Target, the DNA specificity domain of a type I restriction-modification protein from Bacilli: MSNNLYRLSDICSPKQWKTISMNQLTDEGYPVYGANGIIGYYSEYTHTEETILITCRGATCGEINICQPYSYVTGNAMALDSLDKEKVDLKYLYYYLKYRGFKDVISGSAQPQITRNNISKIKIYLPDKNRQMLISSSEE

Starting binder, a nanobody numbered sequentially along its chain: QVQLVESGGGLVQPRGSLRLSCAASGFTFSRFPMSWYRQAPGKEREMVSTIKPGDGSTNYSDSVKGRFTISRDNAKNTVYLHMNSLKPEDTAVYYCNAEGLDDGPWGQGTQVTVSS

In silico complex, binder last:
Amino acid sequence: MSNNLYRLSDICSPKQWKTISMNQLTDEGYPVYGANGIIGYYSEYTHTEETILITCRGATCGEINICQPYSYVTGNAMALDSLDKEKVDLKYLYYYLKYRGFKDVISGSAQPQITRNNISKIKIYLPDKNRQMLISSSEE
Amino acid sequence: QVQLVESGGGLVQPRGSLRLSCAASGFTFSRFPMSWYRQAPGKEREMVSTIKPGDGSTNYSDSVKGRFTISRDNAKNTVYLHMNSLKPEDTAVYYCNAEGLDDGPWGQGTQVTVSS
Repeated sequence: MSNNLYRLSDICSPKQWKTISMNQLTDEGYPVYGANGIIGYYSEYTHTEETILITCRGATCGEINICQPYSYVTGNAMALDSLDKEKVDLKYLYYYLKYRGFKDVISGSAQPQITRNNISKIKIYLPDKNRQMLISSSEE
Repeated sequence: QVQLVESGGGLVQPRGSLRLSCAASGFTFSRFPMSWYRQAPGKEREMVSTIKPGDGSTNYSDSVKGRFTISRDNAKNTVYLHMNSLKPEDTAVYYCNAEGLDDGPWGQGTQVTVSS
């Protein structure tokens, strides 16, 4: 049996951060990531480094992005925090998840959502780092 | 103060067509995916279609694929829903929404009624 299969929660800590209201957004400061990329700017940040984001509410639920360093990630996106960089390359995981999709963990017909509990259980194939980097390079 | 104002609904015969509009204000429209939802009497609100900013890619519920077309005009802060081949099952109040705008209000919607 291969040791290359992990739960998502084995390699990172999915988290929804506090949502900020529209009237708190400005044209200056750190970028704020919402349901699809940057929606504005704010005086605080939640993340100091690139982090994979998975939209977890609404019609764009299941879309995937990577935030810039020094960004605020709103509660509309599940941030894959504390990535185990010893086991997984960020770009490999991004393309793996983009191709995998999230249909099996999206719930709610009226308002689609992905919960932390459900996404934490999905299985991820992690070959060694050299193989991961070859795969991610071919996708770019 | 975020505002979404839907218009263009009405009474139409089966296989007819309508064009809905949603005028948006109070946020940077060009940065948000825009969606149409609908709610028939006694049913939960359901997603109909969405259109991303940027590349303008679209998605449709299975019940409307091939019949409805979503579009947006960022210069006018407006999202549209062109509805063709309408069926009595399409009768509902139609609402637009900016995805990821957590404290934005829903508008009053626009009634679409397809006679049987």

The site consists mostly of target loops. It includes the nonpolar side chains of M22 (in a helix) and I39 (in a strand), the small residues G58, A59 and T60, the polar T19, S21, N36 and N76, and the charged R57 and E63. All structures and binding outcomes here come from computational prediction, and none has been measured experimentally. Each mutant is compared with the parent sequence, the best design up to that point.

The first mutant carries F27I, at a CDR1 residue that rests against target M22. Computed binding is essentially unchanged. The isoleucine still meets M22, and binder D102 loses a hydrogen bond to target T19. The aromatic ring appears dispensable, but the parent sequence keeps F27.

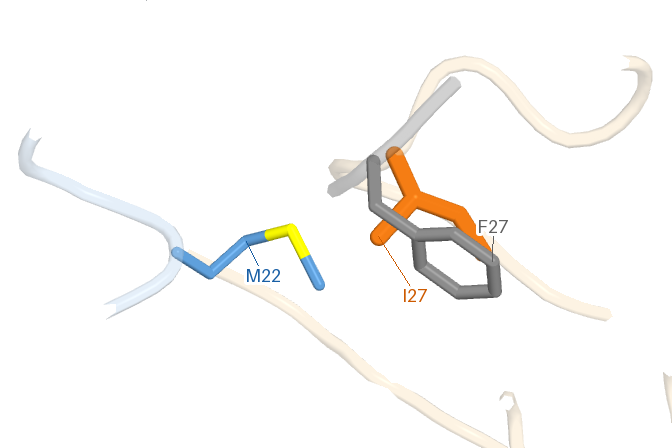
F27I beside target M22, with the old side chain in gray, the new one in orange and target residues in blue. Each close-up shows one of several predicted models, with close polar atoms joined by dashes; some don't hold up in repeat predictions, and the text doesn't count them.

P33G removes the ring of a CDR1 proline that contacts target N36 and T60. The modelled interaction stays about as strong. Glycine only grazes N36, which suggests that the proline's packing contributes little in this design. The mutation is not kept.

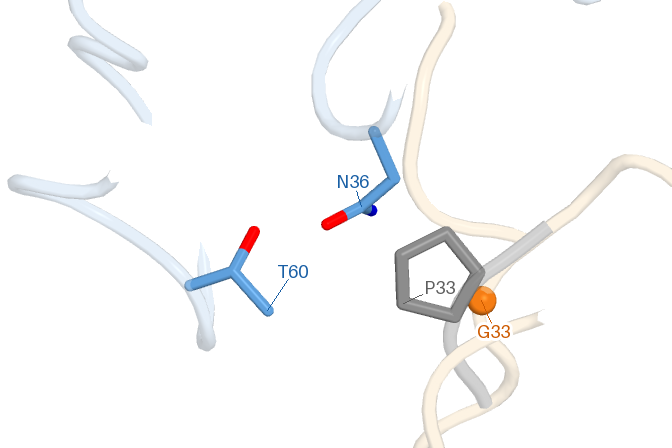
P33G with target N36 and T60.

In CDR2, K52Y replaces a lysine that forms a salt bridge with target E63. The mutant is about as likely to bind, by the model. Tyrosine hydrogen-bonds to E63 and lies against target N36 and T60, while binder E99 also reaches T60. These contacts may offset the lost charge pair, and K52 stays.

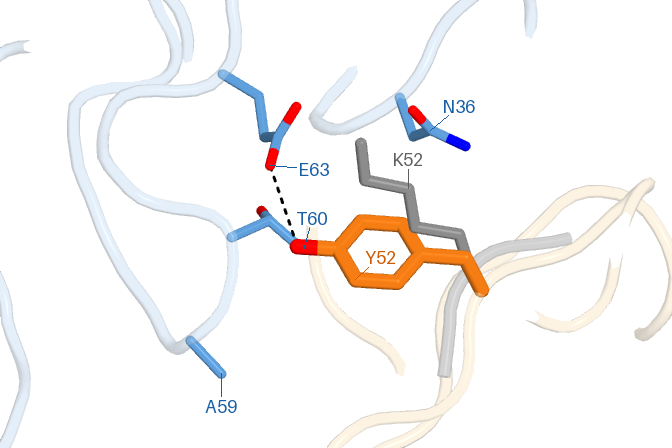
K52Y with target N36, A59, T60 and E63.

K52R places a longer positive side chain at the same contact with target E63. There is no predicted gain or loss. Arginine preserves the salt bridge, although binder Y37 and E99 lose their hydrogen bonds to the backbone of target A59. Position 52 seems to accept different partners for E63, and the parent sequence is unchanged.

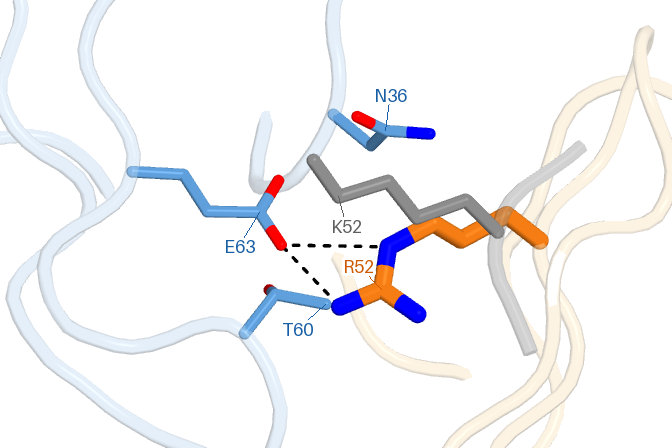
K52R with target N36, T60 and E63.

R31M alters a CDR1 arginine that leans on target I39. Computed binding again holds level. Methionine keeps the contact, so the nonpolar part of the arginine probably supplied it. Binder G100 gains a backbone hydrogen bond with target A35, and binder D102 loses its bond to target T19. R31 is retained.

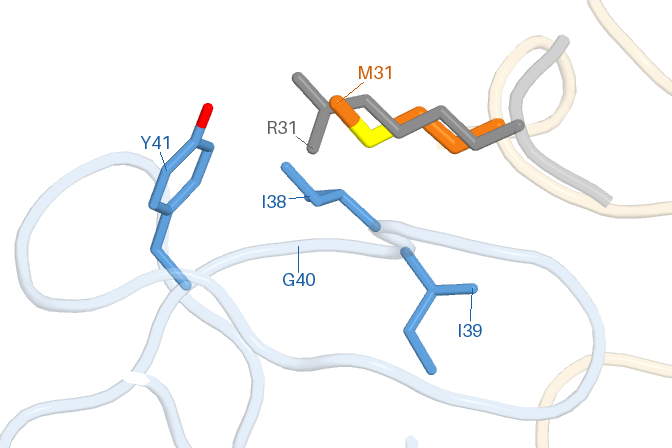
R31M with target I38, I39, G40 and Y41.

D102L changes a CDR3 aspartate that hydrogen-bonds to target T19 and N76 and forms a salt bridge with target R57. The result is a large predicted loss, and the mutant is discarded. The model cannot place it reliably on the target. Leucine offers neither charge nor hydrogen bonding, which probably makes it a poor match for these polar neighbors.

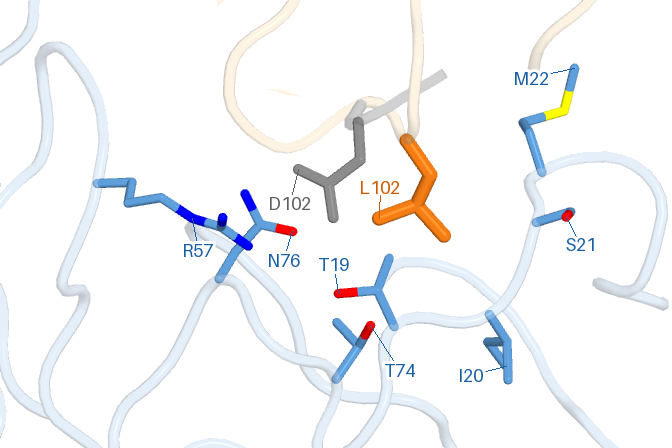
D102L with target T19, I20, S21, M22, R57, T74 and N76.

P33R puts arginine in place of the proline against target N36 and T60. This mutant is far less likely to bind, by the model, and is dropped. No dependable binding arrangement emerges. Since glycine was tolerated, the likely problem is the added bulk or charge rather than the missing ring.

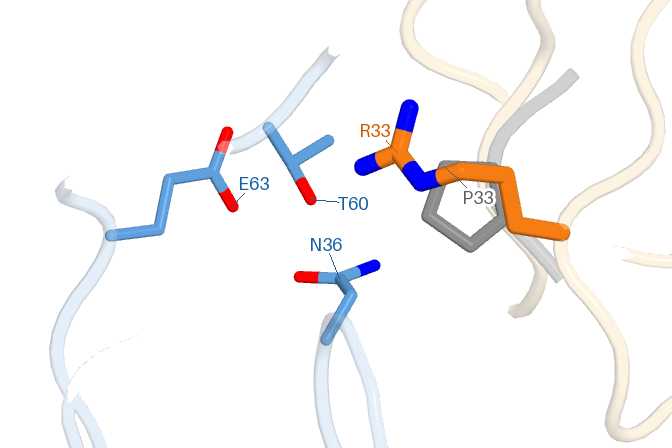
P33R with target N36, T60 and E63.

G100L adds a side chain to a CDR3 glycine that only brushes target A35 and N76. Computed binding goes up sharply. The leucine settles against target M22 and I39, and its backbone hydrogen-bonds to N76. Binder F27 and F32 leave M22 and binder R31 leaves I39, while F32 gains target N36 and framework residue E44 gains a hydrogen bond to target Q111. Leucine probably covers the nonpolar patch better than the CDR1 residues did. This mutant becomes the parent sequence.

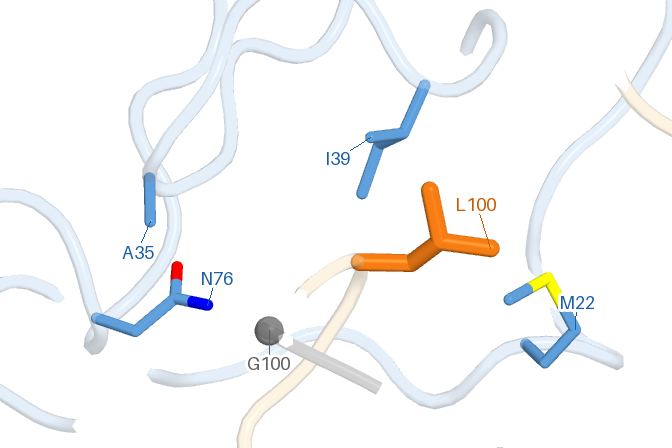
G100L with target M22, A35, I39 and N76.

P33R is next applied to the new parent sequence, in which the proline still touches target N36 and T60. The modelled interaction gets much weaker, and the mutation is rejected. The nanobody again has no reliable placement, so L100 does not appear to compensate for an arginine here.

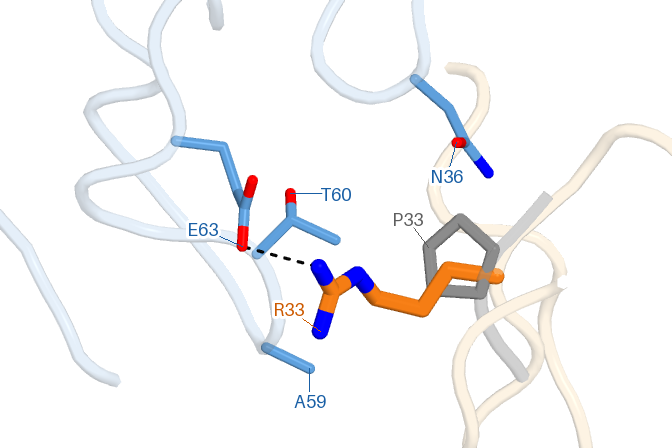
P33R in the L100 background, with target N36, A59, T60 and E63.

E99T shortens a CDR3 glutamate that lies against target A59, hydrogen-bonds to its backbone, and uses its own backbone to bond to target N36. Computed binding drops steeply, and E99 stays. The model finds no convincing complex. Threonine may be too short to reach A59, or its branching may disturb the loop. The A59 hydrogen bond alone is unlikely to be the explanation, because the K52R mutant lost it without a predicted penalty.

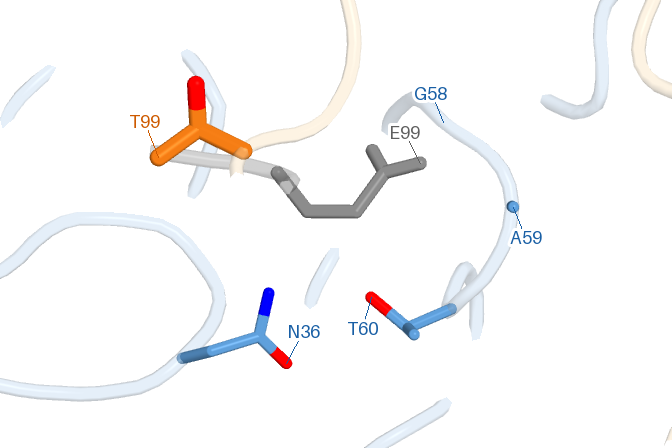
E99T laid onto the parent sequence's pose, with target N36, G58, A59 and T60.

D102N exchanges the aspartate, which now contacts target R57 and N76 and retains the R57 salt bridge, for its neutral amide. A large predicted loss follows, and the mutation is not adopted. Asparagine makes no stable contact with the target, and the nanobody shifts. Binder R31 returns to target I39, binder F32 returns to target M22, and binder E44 separates from target Q111. Because the two side chains are nearly the same shape, the result points to the negative charge.

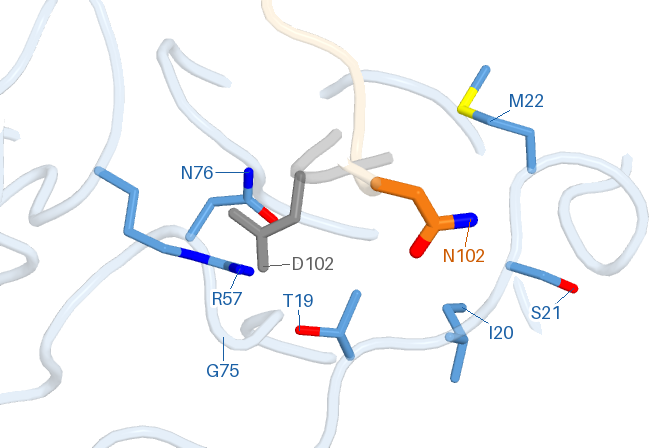
D102N with target T19, I20, S21, M22, R57, G75 and N76.

P33T introduces a small, branched, polar side chain where proline meets target N36 and T60. The mutant is much less likely to bind, by the model, and is set aside. Threonine hydrogen-bonds to N36 and still touches T60, but the nanobody moves. Binder F32 trades target N36 for M22, and binder E44 trades target Q111 for S109. With the glycine and arginine results, this suggests little room for a side chain projecting beyond the proline ring, although glycine was tested only before G100L.

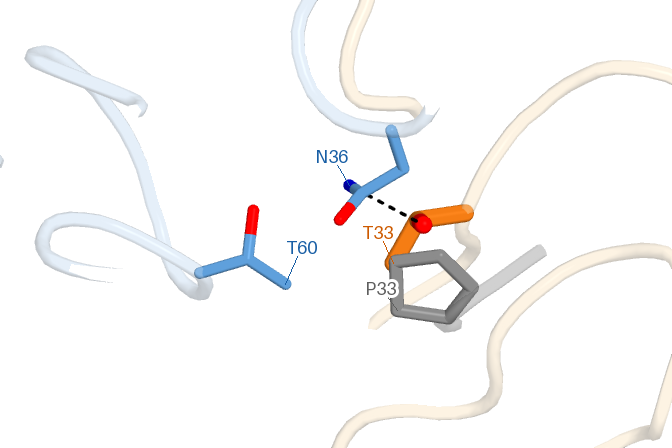
P33T with target N36 and T60.

S35H enlarges a CDR1 serine that makes only marginal contact with target A59. The modelled interaction weakens greatly, so S35 remains. Histidine makes no better contact with A59. Binder L101 picks up target L25, but binder Y37 loses its hydrogen bond to A59 and binder E44 loses target Q111. The ring may crowd its neighbors, though the contacts do not establish a cause.

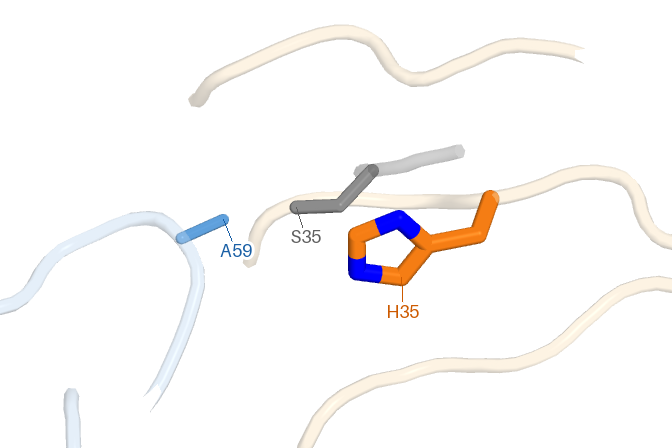
S35H with target A59.

D102Q substitutes a longer, neutral amide for the aspartate beside target R57 and N76. Computed binding goes far down, and the mutant is discarded. Its position on the target is uncertain. As with asparagine, the ability to hydrogen-bond does not seem to replace the charge.

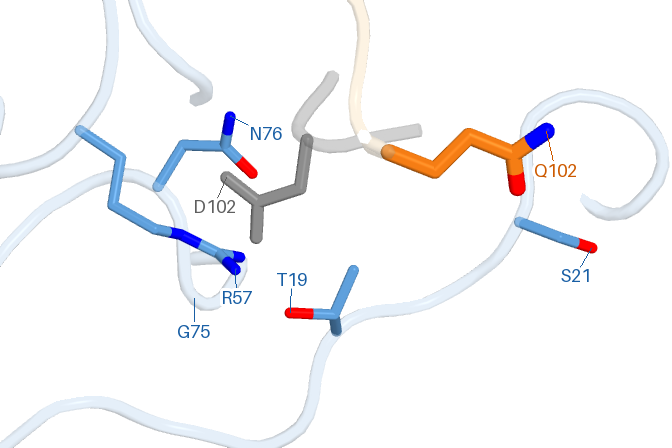
D102Q with target T19, S21, R57, G75 and N76.

D102W brings a large aromatic side chain to the same contact with target R57 and N76. The predicted loss is large, and the parent sequence stands. The model settles on no trustworthy arrangement. Tryptophan can in principle stack against arginine, but it cannot form the salt bridge and may be too bulky here.

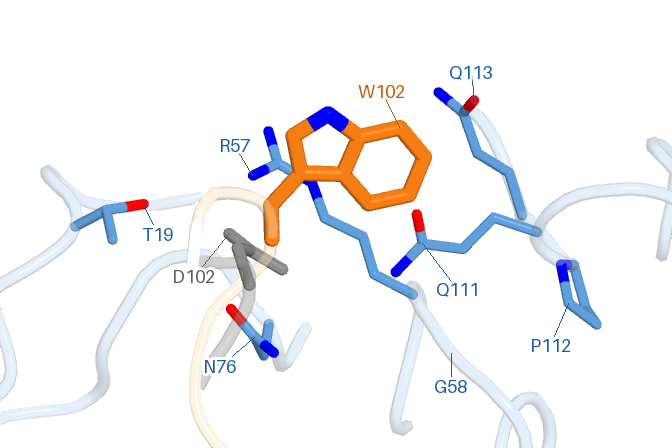
D102W with target T19, R57, G58, N76, Q111, P112 and Q113.

D102Y replaces the aspartate paired with target R57 by a ring bearing a hydroxyl. The modelled interaction is much weaker, and D102 is kept. This mutant also lacks a well-defined position on the target. Every replacement at 102 removes the negative charge, which is the simplest explanation for their shared outcome.

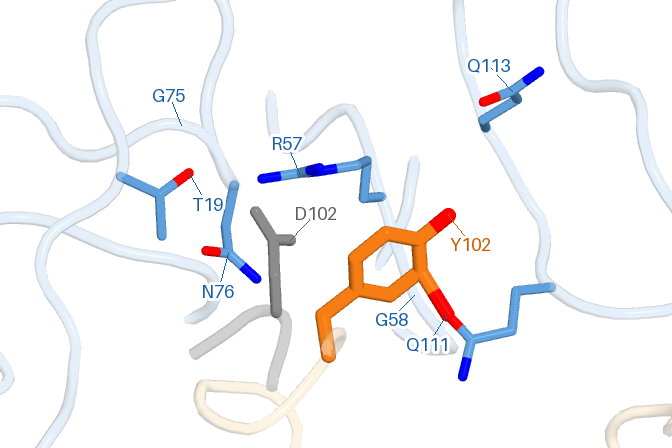
D102Y with target T19, R57, G58, G75, N76, Q111 and Q113.

L101T makes a smaller, more polar residue of a CDR3 leucine that contacts target S21, M22, I39 and T74. The mutant is more likely to bind, by the model. Threonine keeps only the M22 contact, while binder D103 now lies against target S21 and hydrogen-bonds to it. With L100 already covering M22 and I39, a smaller neighbor may let the loop sit more favorably. The mutation is carried forward.

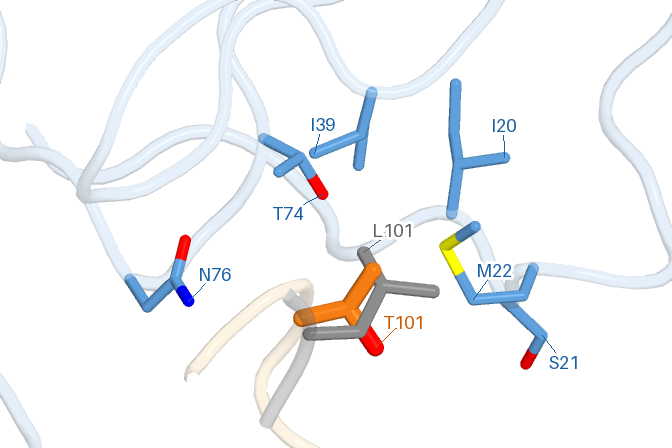
L101T with target I20, S21, M22, I39, T74 and N76.

The best design overall carries G100L and L101T, and shows a large predicted gain over the starting nanobody, with a confidently modelled interface.

Final sequence: QVQLVESGGGLVQPRGSLRLSCAASGFTFSRFPMSWYRQAPGKEREMVSTIKPGDGSTNYSDSVKGRFTISRDNAKNTVYLHMNSLKPEDTAVYYCNAELTDDGPWGQGTQVTVSS

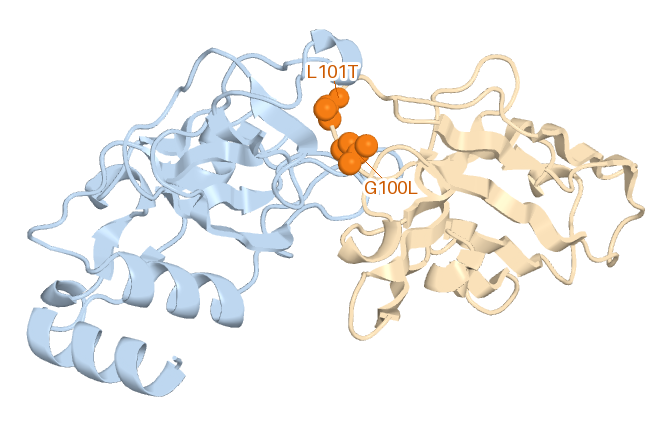
The final complex, with the target in pale blue, the binder in pale orange and the side chains that differ from the start as orange spheres.

For this target, the predictions favor an interface centered on CDR3. They favor a nonpolar leucine at binder position 100 to cover target M22 and I39, with the smaller threonine beside it at 101, where D103 can then bond to target S21. Position 102 calls for a negative charge facing target R57; aspartate supplies it, and glutamate is untested. At 99, glutamate against target A59 is preferred to threonine. Framework residues add contacts in the final model, Y37 and M47 with target A59 and E44 to M47 with target A110 and Q111, but none is tested by mutation.

Binder positions 27, 31 and 52 accept the substitutions tried in the starting design, without predicted benefit. The predictions argue against neutral residues at 102, arginine or threonine in place of P33, and histidine in place of the small S35.